# A helical minibinder against a HicB antitoxin

We begin with an 88-residue minibinder that lays three helices against its target, a type II toxin-antitoxin system HicB family antitoxin from Pseudomonadota.

Here is the target: MNTFEYAVALTPDEEGGFVVTCRDLPQLVTQGEDVADALREAADAMDEVFAAYMKGRLSFPIPSRVRAGEYPVSPPAETVAKAALYVAMREADISNVQLAARLGVDEKEVRRLLDPHYASKLPRIAQAVAALGKRLVISLDAATLESAKPPVSKARRVVRV

And here is the starting design: MSIREKLRELGRRHGREMAESFREMPLEEAIAFVREDLRNALEAQARRARSPKELREVEFLRARQKAFLEGFEEAMRRIDAEERRRGQ

Predicted complex (target, then binder):
Amino acid sequence: MNTFEYAVALTPDEEGGFVVTCRDLPQLVTQGEDVADALREAADAMDEVFAAYMKGRLSFPIPSRVRAGEYPVSPPAETVAKAALYVAMREADISNVQLAARLGVDEKEVRRLLDPHYASKLPRIAQAVAALGKRLVISLDAATLESAKPPVSKARRVVRV
Amino acid sequence: MSIREKLRELGRRHGREMAESFREMPLEEAIAFVREDLRNALEAQARRARSPKELREVEFLRARQKAFLEGFEEAMRRIDAEERRRGQ
Repeated sequence: MNTFEYAVALTPDEEGGFVVTCRDLPQLVTQGEDVADALREAADAMDEVFAAYMKGRLSFPIPSRVRAGEYPVSPPAETVAKAALYVAMREADISNVQLAARLGVDEKEVRRLLDPHYASKLPRIAQAVAALGKRLVISLDAATLESAKPPVSKARRVVRV
Repeated sequence: MSIREKLRELGRRHGREMAESFREMPLEEAIAFVREDLRNALEAQARRARSPKELREVEFLRARQKAFLEGFEEAMRRIDAEERRRGQ
């Protein structure tokens, strides 16, 4: 199943920093001042790439395995959930209008659920996925960088992954 | 090597690798599909780019995508030639 976590390569730029590319998402190009910044920029750039895939009704590629020298990156978790909904809709061949009818909501609300730039609550996304006969499964994995920012005091990992 | 040369080299390799995913598609259909998809993505990103950083990223994407397509086409033609020899 698609994890929406893609391997990125960081290429040193002679003008400083790194250029980020992704072999599974050929349109993804961004840059950062150092490794941590480049990975942050990659995750942010993935929001735009994912938005373009969903707007253009394109199929998300299956993520390749991370190679030595590459880094696993995903967009923010909310965007991943929206991409999962989009994939479920494509698999069921269901339009925005048809899903809206199933949920008893306006088509605008479905468009918002599929827009990474619009904040949506996870229960709403999960409800939409369930209407398509699927369920969201959330899992926990190790951080990409050892120096990744520690959780803030109220944040903690989900135990039941 | 310059960043541009590095991106071209990497892009060409990735294009060759992607061709394996298109083994079952007719040669010209696969090439046209990938070319159109890459062109649409580049045009969309170019339309949105405003800042100097974003404009530089469009330039990198253009160079990378050209090399990517060259590698993809090269690999697809090799695969097609192999399939013809097998009578498939």

Binder helix 1 runs from the target's T11 and V19 toward R23 and R67. Helix 2 meets the target loop carrying P26 and Q27, while helix 3 lies across target residues that include T21, V29 and Q31.

Every structure and every effect on binding here is computed rather than measured. Each step makes one change to the best design so far.

## Step 1: E17N

In helix 1, the binder's E17 forms a salt bridge with the target's R67. With E17N, predicted affinity falls far below that of the start. The asparagine only grazes R67, probably because it lacks both the reach and the negative charge to hold an arginine there.

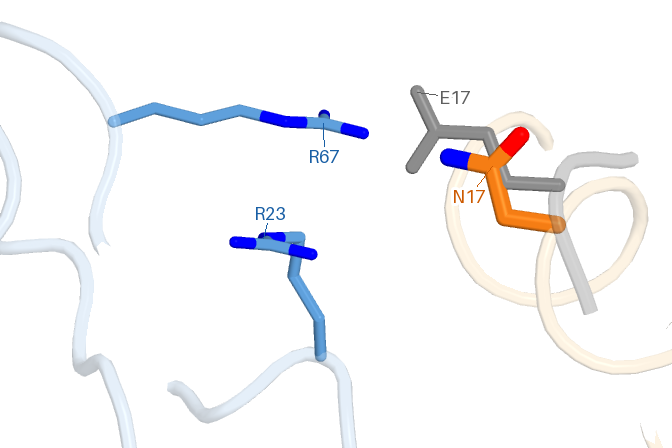
E17N, with the old side chain in gray, the new one in orange, and the target's R23 and R67 in blue. In every panel, a dashed line is a polar contact in that particular model; the description keeps to bonds found in a majority of the models.

## Step 2: R64Y

Over in helix 3, the binder's R64 rests against the target's T21 and hydrogen-bonds to the backbone of C22. Once R64Y is made, the modelled interaction is strengthened, and we carry the change forward. Tyrosine gives up that bond but touches both T21 and P26. Aromatic rings sit well against proline, which may explain the gain.

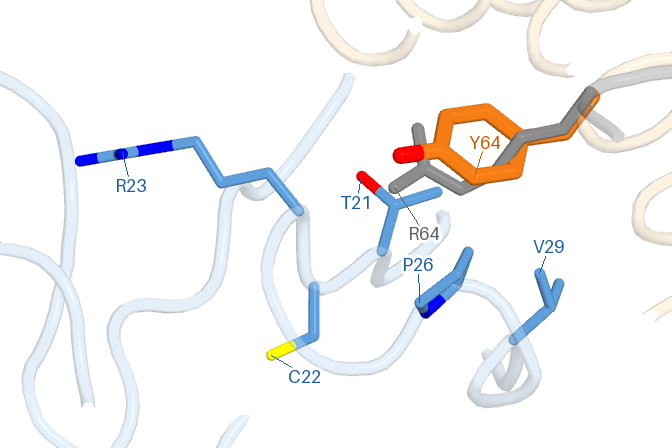
R64Y beside the target's T21, C22, R23, P26 and V29.

## Step 3: Y64K

Now lysine replaces that tyrosine against the target's T21 and P26. Set against the best design so far, Y64K is a weaker predicted binder. Lysine keeps T21 and hydrogen-bonds to the P26 backbone. Elsewhere, the gains include a salt bridge from binder R48 to target E48, while binder L38 leaves P26. The new contacts apparently cannot make up for lost packing around the proline.

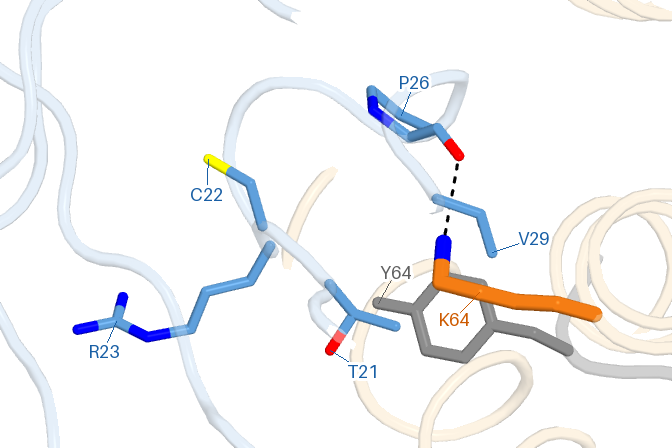
Y64K with the target's T21, C22, R23, P26 and V29.

## Step 4: A41Q

In helix 2, the binder's small A41 sits against the target's Q27. Under A41Q, interaction is expected to be strongly disfavored. Glutamine still touches Q27 and even bonds to its backbone, but binder D37 loses its hydrogen bond to Q27, and binder M18 leaves the target's D24 and P26. The longer side chain probably pushes its neighbors off this loop.

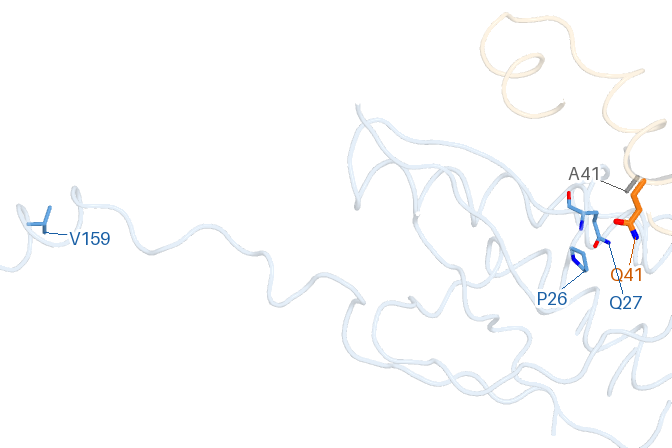
A41Q near the target's P26, Q27 and V159.

## Step 5: L61Y

The binder's L61, in helix 3, leans on the target's Q27 and V29. The computed effect of L61Y on binding is essentially null, so leucine stays. Tyrosine keeps both contacts and adds a hydrogen bond to the Q27 backbone, while binder F33 meets target L58. There seems to be room for the ring, but little reward.

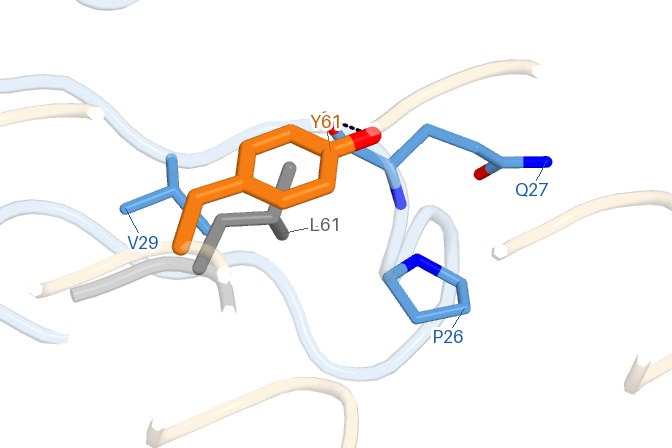
L61Y alongside the target's P26, Q27 and V29.

## Step 6: Y64A

Back at binder Y64, we trim away the ring that covers the target's T21 and P26. With Y64A, predicted affinity drops sharply. The binder can no longer be placed reliably, so we have no new contacts to inspect. Taken with arginine and lysine, this suggests that the site needs a sizable side chain and prefers a ring.

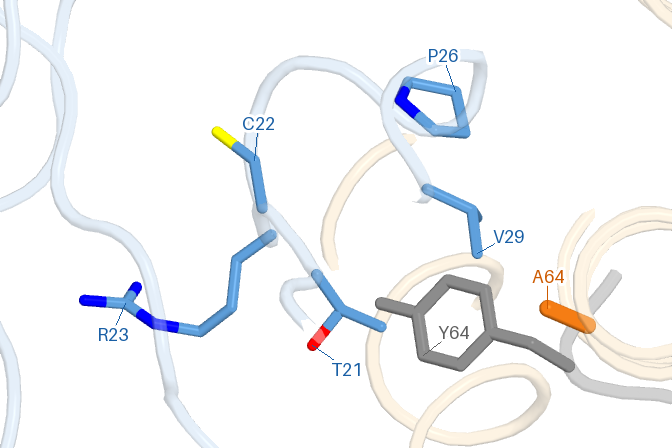
Y64A shown with the target's T21, C22, R23, P26 and V29.

## Step 7: I3L

Early in helix 1, the binder's I3 nestles among the target's T11, D13, E14 and V19, and its backbone hydrogen-bonds to E14. Once I3L is made, the modelled interaction is weakened. Leucine loses E14 altogether, and binder K6 loses its bond to the backbone of target P12. These side chains are the same size, so the position of the branch is the likely cause.

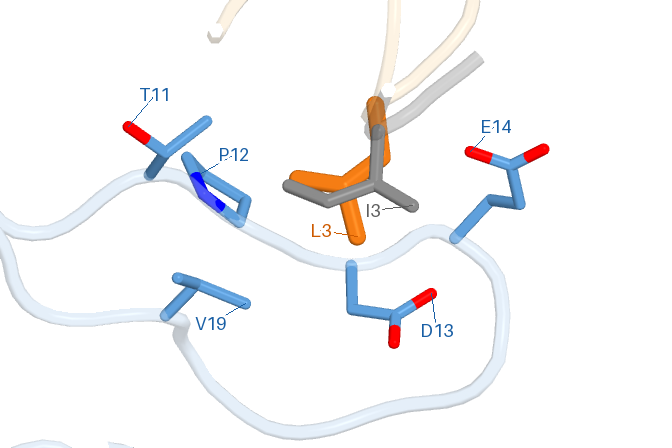
I3L among the target's T11, P12, D13, E14 and V19.

## Step 8: A63I

The binder's A63, in helix 3, has no lasting contact with the target. The A63I variant is a stronger predicted binder than the best design so far, and we keep it. Isoleucine makes no consistent target contact either, so the contacts do not explain this result. It might improve packing within the binder itself.

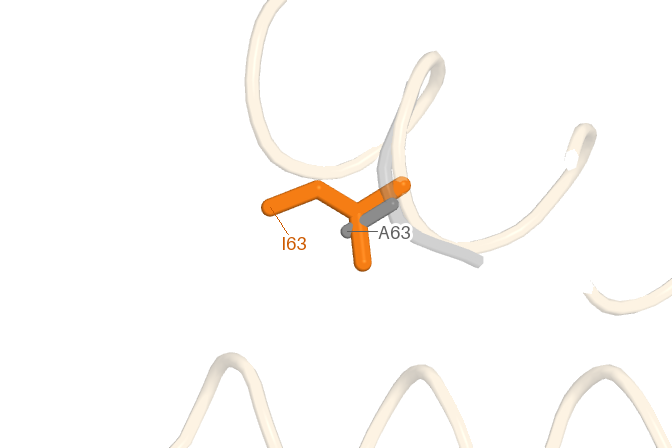
A63I, with no target residue near enough to be drawn.

## Step 9: K53S

In helix 3, the binder's K53 touches the target's Q31, bonds to it through its own backbone, and forms a salt bridge with target E41. Under K53S, binding is expected to be about the same, and lysine stays. Serine loses the bridge but keeps the backbone bond. Its side chain and binder E57 gain bonds to Q31 as binder R56 loses its own, and these trades may roughly cancel.

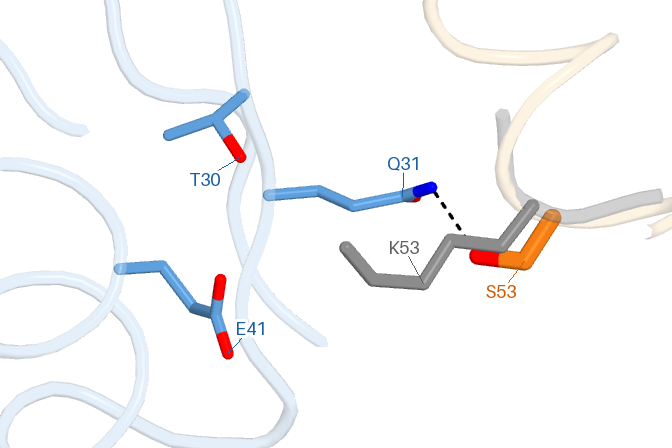
K53S beside the target's T30, Q31 and E41.

## Step 10: S2D

Just before helix 1, the binder's S2 only brushes the target's E14. S2D has no appreciable computed effect on binding and is not kept. Aspartate puts a like charge near E14, and binder K53 loses its bridge to target E41. Perhaps the chain end is flexible enough to soften the repulsion.

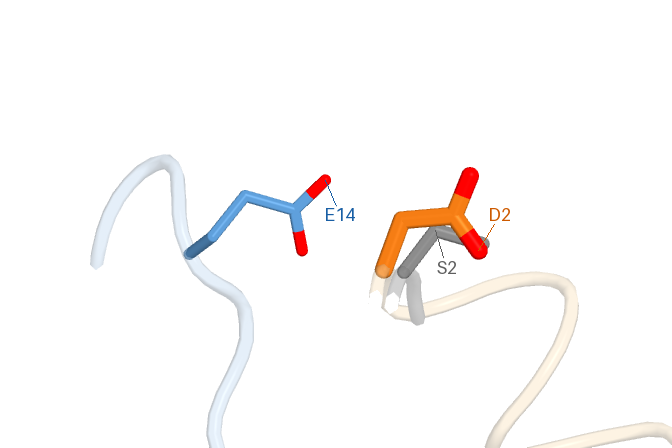
S2D next to the target's E14.

## Step 11: S2T

We take the same serine, at the fringe of target E14, and add a methyl group. With S2T, predicted affinity is roughly retained, and serine stays. Threonine hardly engages E14 either, which suggests that this position contributes little.

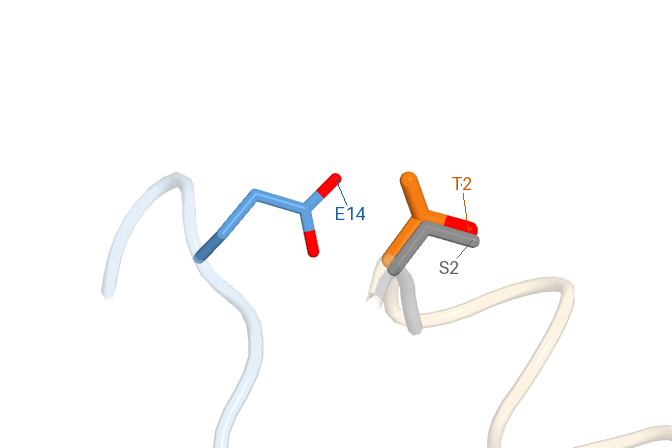
S2T next to the target's E14.

## Step 12: H14S

In helix 1, the binder's H14 lies against the target's R23. Once S replaces H, the modelled interaction is essentially preserved, and we stay with histidine. Serine still touches R23, though binder K53 loses its bridge to target E41 and binder R56 its bond to target Q31. The ring appears dispensable.

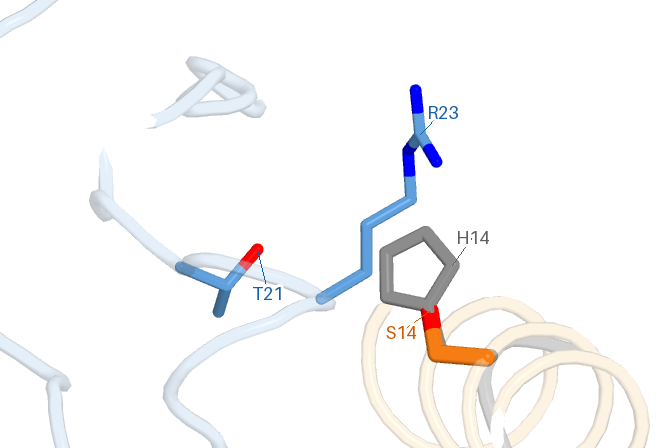
H14S with the target's T21 and R23.

## Step 13: L61A

We return to binder L61, against the target's Q27 and V29, and shorten it. L61A is a stronger predicted binder than the best design so far, and it is carried forward. Alanine keeps only V29. However, binder L38 now reaches Q27, and binder Q45 and Q65 hydrogen-bond to the target backbone at V29 and P26, respectively. Unlike leucine or tyrosine, a small side chain may let the helices settle closer to the loop.

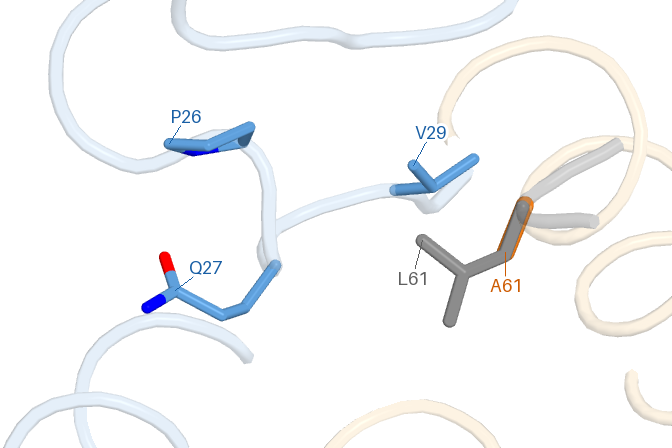
L61A alongside the target's P26, Q27 and V29.

## Step 14: K53Q

In this design, binder K53 touches the target's Q31, bonding to it through both backbone and side chain. Under K53Q, binding is expected to be largely unaffected, so lysine remains. Glutamine keeps the packing and its own backbone bond, though neither its side chain nor binder E57 now bonds to the Q31 backbone. As with serine, the binder's backbone may be what counts here.

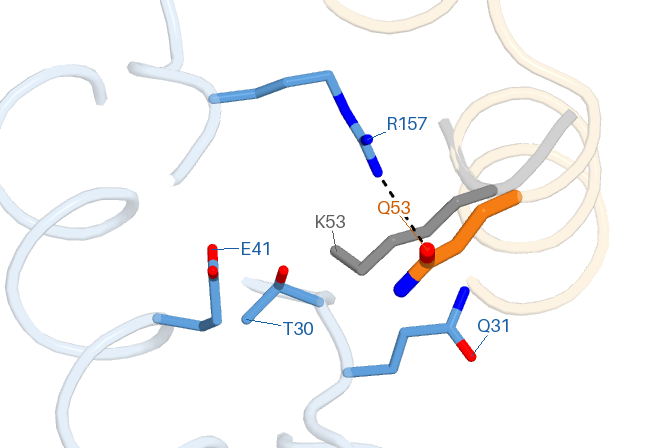
K53Q near the target's T30, Q31, E41 and R157.

## Step 15: R56Q

A turn along helix 3, binder R56 forms salt bridges with the target's D13 and E15. The computed effect of R56Q is about neutral, and arginine stays. Glutamine hydrogen-bonds to target Q31 instead, while binder I3 loses its packing against target E14. The bridges may be worth little, or the new bond may compensate.

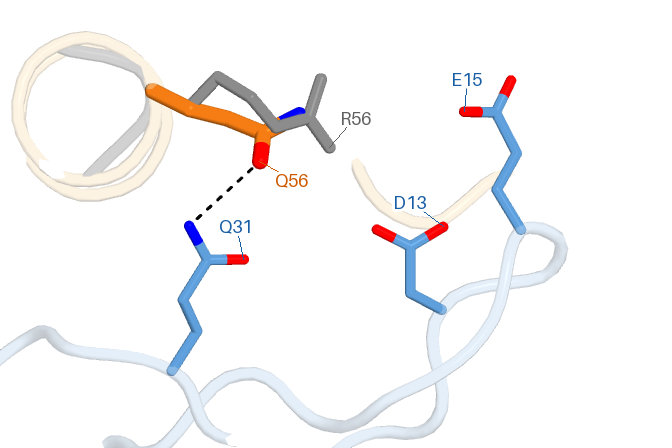
R56Q with the target's D13, E15 and Q31.

## Step 16: F60Y

Also in helix 3, the binder's F60 rests on the target's V19. With F60Y, predicted affinity holds about level, and phenylalanine stays. Tyrosine keeps V19 and hydrogen-bonds to target D13, while binder I3 again loses packing against target E14. The new bond may merely repay the cost of taking water away from the hydroxyl.

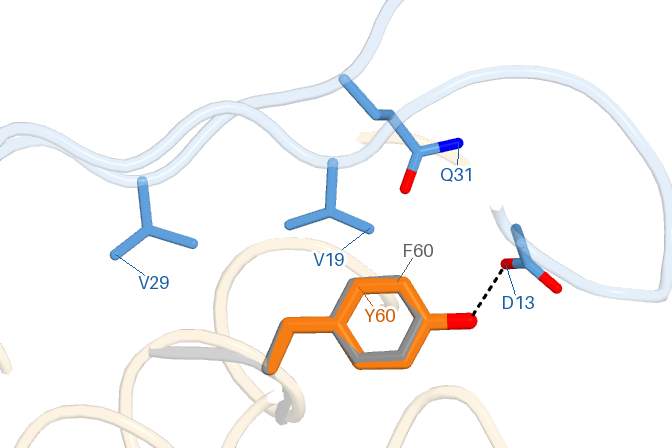
F60Y among the target's D13, V19, V29 and Q31.

## What this target wants

The best design overall combines R64Y, A63I and L61A. It is predicted to bind far better than the start, with a confidently modelled interface.

Here is its sequence: MSIREKLRELGRRHGREMAESFREMPLEEAIAFVREDLRNALEAQARRARSPKELREVEFARIYQKAFLEGFEEAMRRIDAEERRRGQ

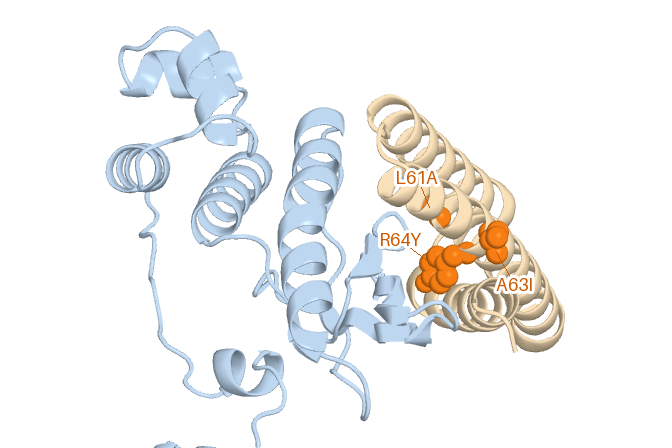
The final complex, with the target in pale blue, the binder in pale orange, and the side chains from R64Y, A63I and L61A as orange spheres.

So what do the predictions favor? They favor a close fit around the target loop from P26 to V29, with tyrosine at binder position 64 and small side chains at 41 and 61. In helix 1, they favor a beta-branched isoleucine at 3 and a glutamate at 17 that reaches target R67. They also prefer isoleucine to alanine at 63, without any lasting target contact there. Binder positions 2, 14, 53, 56 and 60 tolerate the changes we have seen.

The predictions argue against removing the ring at 64, putting a short neutral residue at 17, moving the branch at 3, or crowding 41. On this surface, an added hydrogen bond is no guarantee of better predicted binding, so always check what happens to the neighbors.